Scientist: How does an antibody grip a surface where lysines and arginines lie among leucines and a tyrosine, mixing charge with hydrophobic patches? The target is an archaeal protein containing a bacterial pleckstrin homology domain.

Its sequence is: MDMGFFSKNDIRMEEDAFIFKSKYFSYEIPYTDIKDVKLRDDIDLGRMITGTSGALSHYGNFKNDDYGSYDVIFHVTAKLLIVLEFGEEKHVVFNMGNVESTKDFYKKLKGKARLL

The starting Fv, numbered sequentially along each chain, is: VH: EVQLQESGPSLVKPSQTLSLTCSVTGDSVTINSLSWIRKFPGNKLEYMGYINRGGTTYYHPSLKSRISITRDTSKNQYYLQLNSVTTEDTATYYCASEKFEVWGAGTTVTVSS VL: DIVLTQSPATLSVTPGDSVSLSCRASQSVIYDLHWYQQKSHESPRLLIKYADDLLSGIPSRFSGSGSGTDFTLSINSVETEDFGMYFCQQTRSKPVTFGGGTKLEIK

Predicted complex (target, then binder):
């Protein structure tokens, strides 16, 4: 009856850092390293370099004109996305599977990063 | 709990420098950045800029050549300087916390000969 | 700069009436739109953040809605303490900008 243990994407806020992990990348980003957090309601993800692209989700390493090389955890079930900029012009793009949880995560993340 | 209070002259002559102080009392260690906003006659609000805890500043592009925002962390005070003022700088000036949830009472500055 | 256009400029009502105040953005701010009240001789008071999040301590007769470019502040059954100026503010793009305001006044 044990369905086994699946490798899962991990998006969460710890006390001092934002955790952003998949089987293709692993980030622990201190809130003090976050330069900007923005909402978008669409994005051209561009070309997948390495990752998984299914009917309901895309995650992995992507390249587009907006962000160059960047990392993604995107659920197609929500039209709302968070773009996080950190370090020296690095980006990650993600959502939480629905609009309301994505909006709630965005607000909390901006608060933790102490951004305007 | 944090409280903000603006202070400075109520009258400044054209071409002079407007200097204002925002004093922070209460639980001031929770302030990450401090913003300055002004309200013109006719109820128009203008965001002027901020300074964050690390000393990084942002200024409204239209004010960038004339504005300076600074702080003294030992006094829990923040400062606004606006150089070369004209009558169009007549306004009520406010300081506010980074989330705009706490505002000072405001101080009205008239620029007049 | 993102321009926020508020309408009407003045709204005259009797206590007990329900009202809606409009804020339109010159380009999408998605949910980064906030509402303030300012009464005579007072500083601005944040009422609603992120289009529809009512701040703690604000009466439940206030509500916000909208996304993108069109936003509404609603007051259900206006009370005498509600008269004053109402401003919207966007924080999506620098510079941060405010709307021109709506004056809510007693009829």
């Amino acid at each position: 009856m044990d369905m086994g243990f699946f490798s899962k994407n991990d998006i969460r806020m710890e006390e001092d850092a934002f955790i952003f992990k998949s089987k293709y990348f692993s980030y622990e980003i201190p809130y003090t390293d976050i330069k900007d957090v923005k909402l978008r309601d669409d994005i051209d993800l561009g070309r997948m370099i390495t990752g998984t692209s299914g009917a309901l989700s895309h995650y992995g390493n992507f390249k587009n004109d907006d962000y160059g090389s960047y990392d993604v955890i995107f659920h197609v079930t929500a039209k709302l996305l968070i773009v996080l900029e950190f370090g020296e012009e690095k980006h990650v793009v993600f959502n939480m599977g629905n609009v309301e949880s994505t909006k709630d995560f965005y607000k909390k993340l901006k608060g933790k990063a102490r951004l305007l | 709990e944090v409280q903000l209070q603006e202070s400075g002259p109520s009258l400044v002559k054209p071409s002079q420098t407007l200097s204002l102080t925002c004093s922070v009392t209460g639980d001031s260690v929770t302030i990450n950045s401090l913003s300055w906003i002004r309200k013109f006659p006719g109820n128009k609000l203008e965001y002027m800029g901020y300074i964050n805890r690390g000393g990084t500043t942002y200024y409204h592009p239209s004010l960038k050549s004339r504005i300076s925002i600074t702080r003294d962390t030992s006094k829990n005070q923040y400062y606004l300087q606006l150089n070369s003022v004209t009558t169009e700088d007549t306004a009520t000036y406010y300081c506010a916390s980074e989330k705009f949830e706490v505002w000072g009472a405001g101080t009205t500055v008239t620029v007049s000969s | 700069d993102i321009v926020l256009t508020q309408s009407p400029a003045t709204l005259s009502v009797t206590p007990g009436d329900s009202v809606s105040l409009s804020c339109r953005a010159s380009q999408s701010v998605i949910y980064d739109l906030h509402w303030y009240q300012q009464k005579s001789h007072e500083s601005p008071r944040l009422l609603i953040k992120y289009a529809d999040d009512l701040l703690s301590g604000i009466p439940s007769r206030f509500s916000g809605s909208g996304s993108g470019t069109d936003f509404t502040l609603s007051i259900n059954s206006v009370e005498t303490e509600d008269f004053g100026m109402y401003f919207c503010q966007q924080t999506r793009s620098k510079p941060v900008t405010f709307g021109g305001g709506t004056k809510l006044e007693i009829k």

Colleague: Every structure and binding outcome here comes from computation, without measurement. Each variant is compared with the template, the best design so far.

Scientist: What about VL aspartate 32 to methionine and tyrosine 50 to glutamine?

Colleague: Asp32 hydrogen-bonds to target Tyr106, while Tyr50 lies against target Tyr106 and Lys107, its backbone bonding to Lys103. The predicted effect is strongly negative. No reliable placement emerges, perhaps because both mutations disturb the fit around Tyr106.

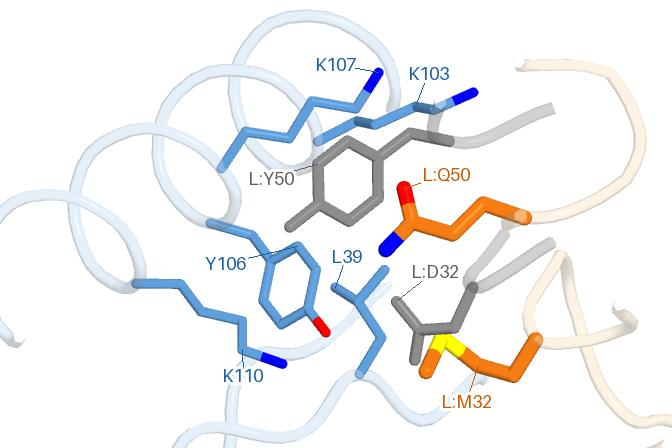
VL Met32 and Gln50 near target Tyr106 and Lys107, with old side chains gray, new ones orange and target residues blue. In every panel, a dashed line is a polar contact in that particular model; the description keeps to bonds found in a majority of the models.

Scientist: And VL aspartate 32 to threonine with tyrosine 50 to arginine?

Colleague: Replacing the same partners of target Tyr106, this comes out far behind in the prediction. Its docking is uncertain; arginine may suit the nearby target lysines poorly.

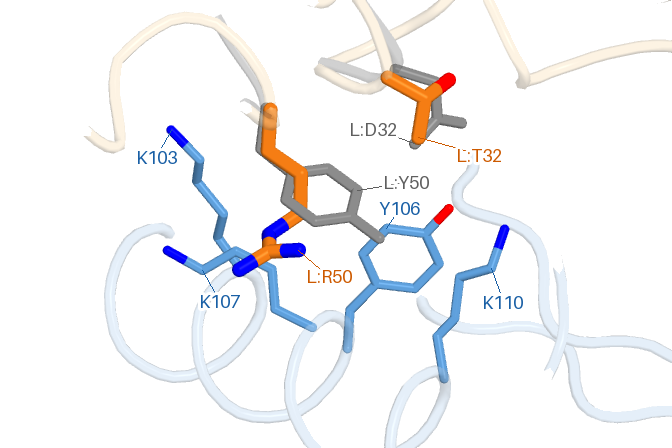
VL Thr32 and Arg50, overlaid on the template pose near target Tyr106.

Scientist: VH threonine 30 to proline and tyrosine 50 to arginine, with VL tyrosine 50 to alanine and aspartate 53 to methionine?

Colleague: The VH residues graze target Arg114 and rest on Leu116, respectively. Both VL residues meet target Lys107, Asp53 through a salt bridge. This is predicted to bind far worse, with no dependable complex to apportion blame.

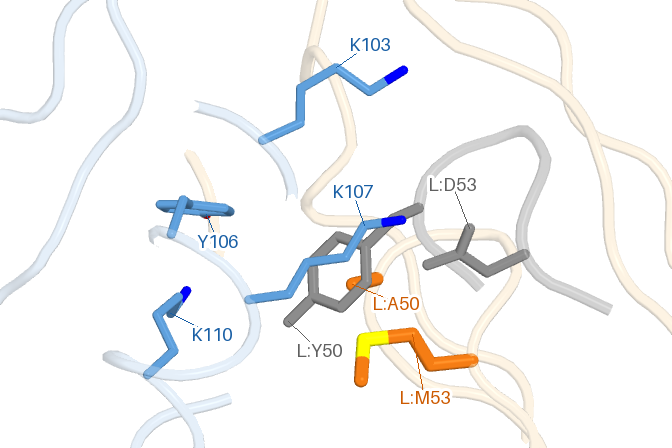
VL Ala50 and Met53 near target Tyr106 and Lys107.

Scientist: VH asparagine 32 to tyrosine with VL aspartate 52 to tyrosine?

Colleague: Asn32 hydrogen-bonds to target Arg114's backbone, and Asp52 pairs with target Lys103. The mutations are predicted to impair binding severely. Placement becomes unreliable, possibly through added bulk or lost charge pairing.

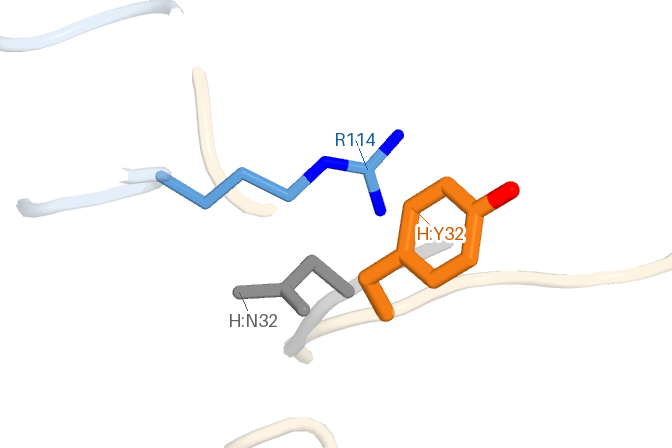
VH Tyr32, overlaid on the template pose near target Arg114.

Scientist: What of VH threonine 30 to glycine and VL tyrosine 50 to aspartate?

Colleague: Thr30 brushes target Arg114; Tyr50 covers target Tyr106 and Lys107. The predicted effect is sharply negative, without a credible docking. An acid apparently cannot replace the ring even beside lysines, though glycine may contribute.

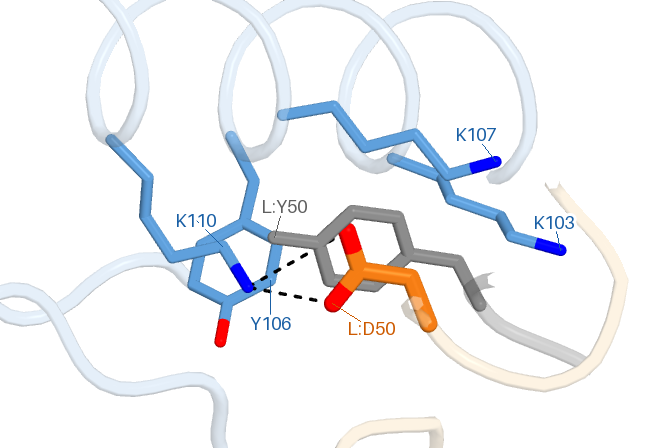
VL Asp50 near target Lys103, Tyr106 and Lys107.

Scientist: VH threonine 30 to serine and VL arginine 92 to glutamine?

Colleague: Thr30 skims target Arg114, and Arg92 hydrogen-bonds with target Lys38 and Leu39. Predicted binding is about unchanged, so the template stays. Gln92 keeps only the Leu39 backbone bond, while Ser30's backbone bonds to Arg114, perhaps compensating.

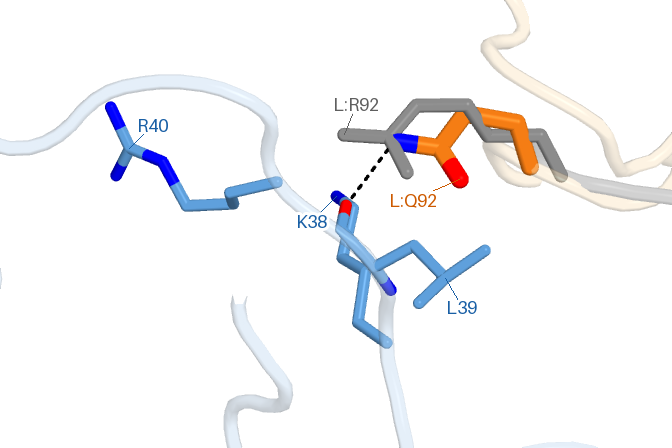
VL Gln92 near target Lys38 and Leu39.

Scientist: VL serine 28 to lysine and arginine 92 to histidine?

Colleague: Ser28 has no lasting contact; Arg92 bonds to target Lys38 and Leu39. This comes out ahead in the prediction and becomes the template. Lys28 forms a salt bridge with target Asp41, while His92 only grazes arginine's partners, suggesting those bonds are dispensable. Neither mutation can claim the gain alone.

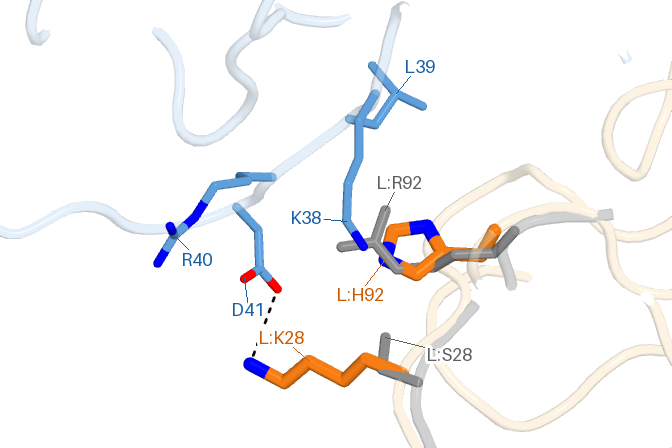
VL Lys28 and His92 near target Lys38, Leu39 and Asp41.

Scientist: How about VL tyrosine 50 to phenylalanine, aspartate 53 to glycine, histidine 92 to asparagine and serine 93 to leucine?

Colleague: Tyr50 and Asp53 engage the target helix around Lys107; His92 and Ser93 brush target Lys38. The variant is predicted to bind worse. Phe50 preserves the packing and Asn92 bonds to target Leu39, but losing the Lys107 salt bridge and the bond to target Lys103 may outweigh that.

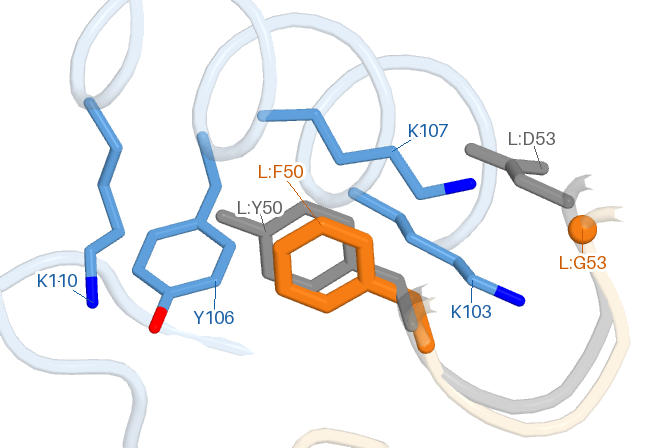
VL Phe50 and Gly53 near target Tyr106 and Lys107.

Scientist: VH lysine 99 to threonine, with VL isoleucine 30 to glutamate, tyrosine 50 to asparagine and histidine 92 to proline?

Colleague: Lys99 has no regular partner. Ile30 lies along target Leu39 to Asp41, Tyr50 against the helix, and His92 lightly on target Lys38. The predicted effect is heavily negative. The binder shifts, Asn50 loses target Tyr106, and Glu30 approaches target Asp41 and Asp42, where repulsion is likely.

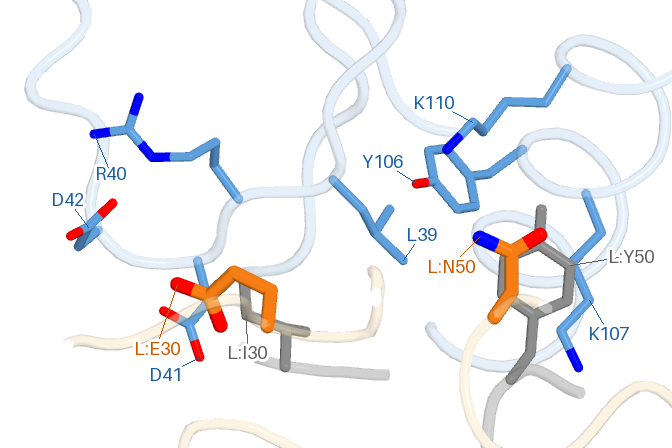
VL Glu30 and Asn50 with target Asp41, Asp42 and Lys107.

Scientist: VH lysine 99 to arginine, with VL lysine 28 to threonine, isoleucine 30 to proline and aspartate 32 to valine?

Colleague: Lys99 is unengaged, Lys28 and Ile30 meet target Asp41, and Asp32 bonds to target Tyr106. This falls far behind in the prediction. No trustworthy arrangement appears; valine's side chain cannot hydrogen-bond, and proline may distort the loop.

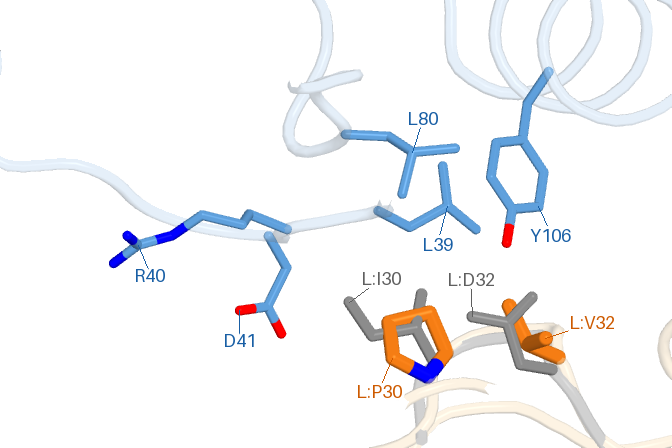
VL Pro30 and Val32, overlaid on the template pose near target Leu39 and Tyr106.

Scientist: VL lysine 28 to methionine and aspartate 32 to serine?

Colleague: The originals contact target Asp41 and Tyr106, respectively. The pair is predicted to impair binding greatly, leaving the docking unresolved. Serine may be too short to reach Tyr106.

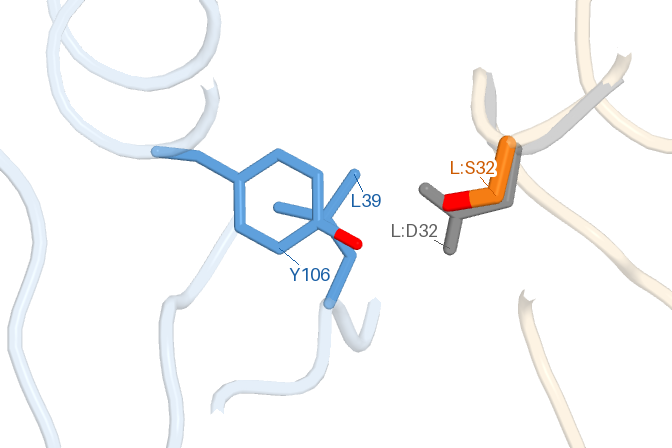
VL Ser32, overlaid on the template pose near target Leu39 and Tyr106.

Scientist: What about VH glycine 54 to arginine and lysine 99 to glutamine?

Colleague: Neither original consistently touches the target. The predicted effect is positive, and both mutations enter the template. Arg54 hydrogen-bonds to the target backbone at Thr32, and Gln99 at Leu115. Either bond may help, as may removing a lysine near a basic surface.

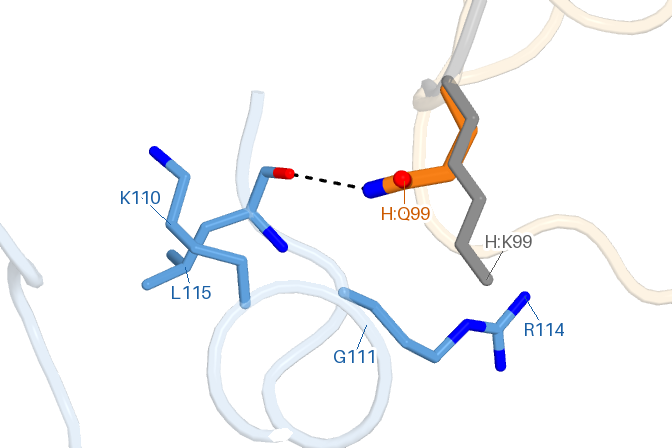
VH Gln99 near target Arg114 and Leu115.

Scientist: VH tyrosine 50 to methionine with VL aspartate 32 to tyrosine?

Colleague: This Tyr50 rests on target Leu116, and Asp32 bonds to target Tyr106. The variant is predicted to bind much worse. It finds no convincing placement, perhaps because a ring crowds Tyr106.

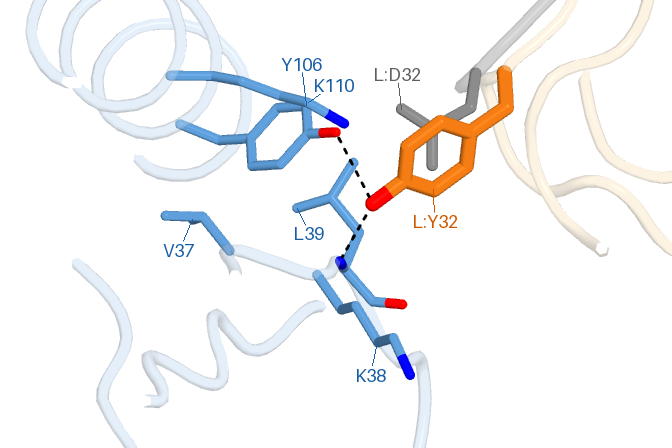
VL Tyr32 near target Leu39, Tyr106 and Lys110.

Scientist: VH threonine 30 to serine, isoleucine 31 to threonine and asparagine 32 to methionine, with VL aspartate 32 to asparagine?

Colleague: The VH residues all touch target Arg114, Asn32 most closely; VL Asp32 holds target Tyr106. The prediction is about level, and the template stays. VH Thr31 and Asp27 now engage Arg114. VL Asn32 keeps the Tyr106 bond and packing, suggesting shape and hydrogen bonding matter more there than charge.

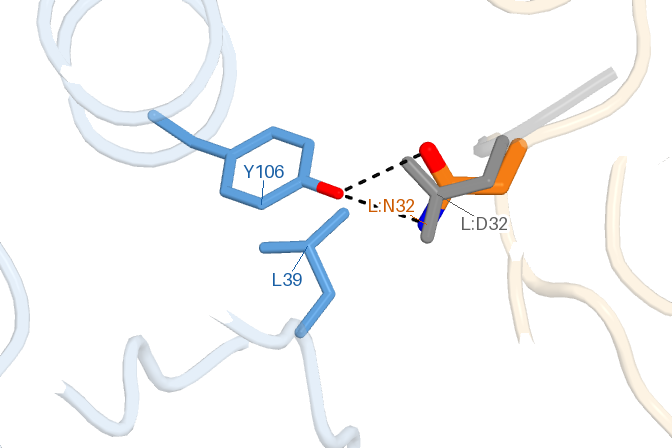
VL Asn32 near target Leu39 and Tyr106.

Scientist: And VH isoleucine 31 to threonine, asparagine 32 to methionine and glutamate 98 to aspartate, with VL leucine 55 to glutamate?

Colleague: The VH residues meet target Arg114, Glu98 by a salt bridge; Leu55 lacks a stable contact. Together the mutations are predicted to improve binding, and all carry forward. Asp98 keeps the bridge, VH Asp27 also pairs with Arg114, and VH Ser33 bonds to its backbone, although VL Asp53 loses packing against target Lys107. A better fit around Arg114 may explain the shared gain.

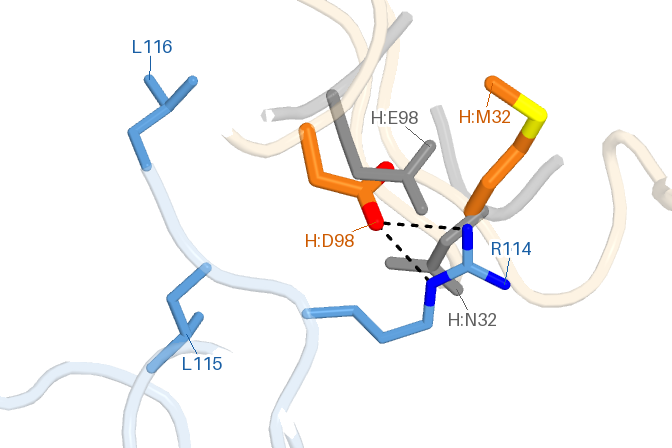
VH Asp98 and Met32 near target Arg114.

Scientist: VH threonine 31 to valine and VL lysine 28 to serine?

Colleague: Thr31 grazes target Arg114, and Lys28 pairs with target Asp41. The predicted effect is roughly neutral, leaving the template in place. Both replacements only brush those partners, so that salt bridge seems to contribute little here.

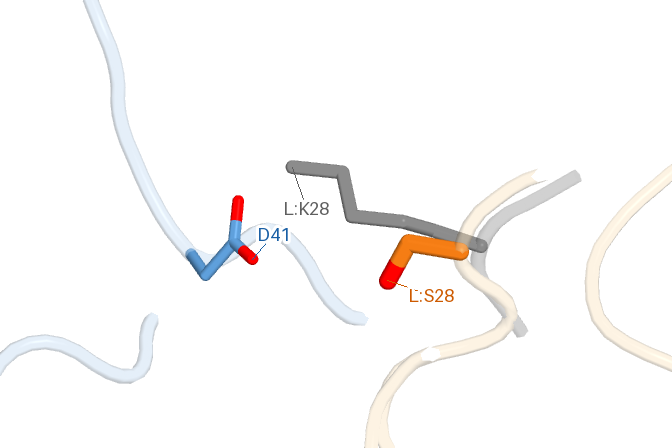
VL Ser28 near target Asp41.

Scientist: VH arginine 53 to glycine, arginine 54 to tyrosine and phenylalanine 100 to isoleucine, with VL aspartate 32 to tyrosine?

Colleague: The arginines bond to the target backbone at Ala113 and Thr32, Phe100 leans on target Leu116, and Asp32 holds target Tyr106. This comes out far behind in the prediction. Its placement is unreliable; crowding at Tyr106 is again plausible, but the VH mutations may also hurt.

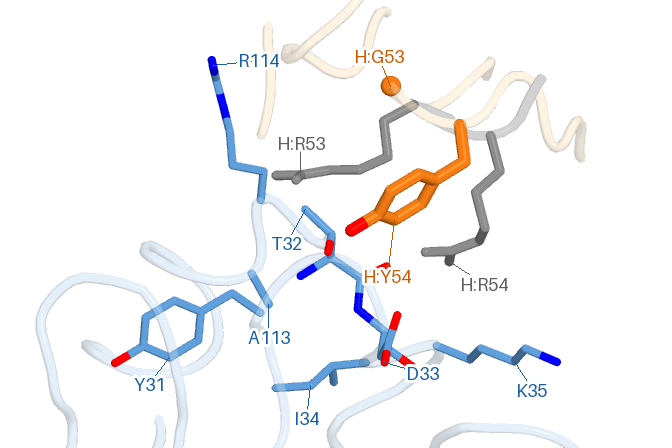
VH Gly53 and Tyr54, overlaid on the template pose near target Thr32 and Ala113.

Scientist: Which design is best overall?

Colleague: The template carrying VH Thr31, Met32, Arg54, Asp98 and Gln99 with VL Lys28, Glu55 and His92. It is predicted to bind far better than the start, with a confidently modelled interface.

Its sequence is: VH: EVQLQESGPSLVKPSQTLSLTCSVTGDSVTTMSLSWIRKFPGNKLEYMGYINRRGTTYYHPSLKSRISITRDTSKNQYYLQLNSVTTEDTATYYCASDQFEVWGAGTTVTVSS VL: DIVLTQSPATLSVTPGDSVSLSCRASQKVIYDLHWYQQKSHESPRLLIKYADDLESGIPSRFSGSGSGTDFTLSINSVETEDFGMYFCQQTHSKPVTFGGGTKLEIK

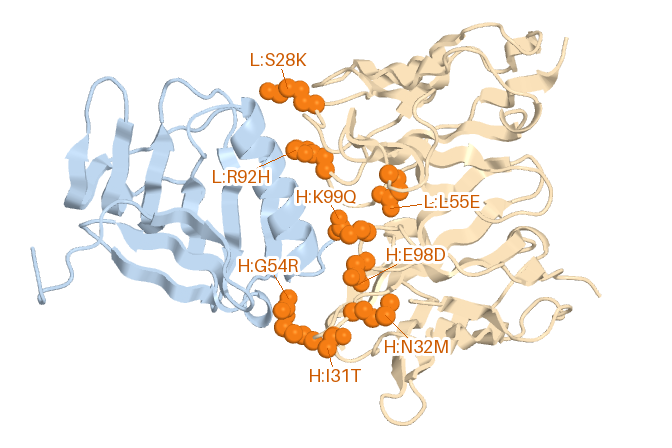
The final complex, with the target pale blue, the binder pale orange and mutated side chains as orange spheres.

Scientist: So what does this target want?

Colleague: At the target helix, the predictions favor aspartate or asparagine at VL 32 for Tyr106, an aromatic ring at VL 50, and acids at VL 52 and 53 facing Lys103 and Lys107. Hydrophobic VL Ile30 and Tyr31 cover target Leu39.

At the target's tail, they favor acids at VH 27 and 98 around Arg114, and rings at VH 50 and 100 against Leu116. Hydrogen-bonding side chains at VH 33, 53, 54 and 99 reach the target backbone there and at Thr32.

Because mutations come in groups, these preferences are inferences. VL 28 and 92 look tolerant, but the predictions argue against losing the VL 50 ring, reshaping the VL 32 side chain, or placing an acid at VL 30 beside target Asp41 and Asp42.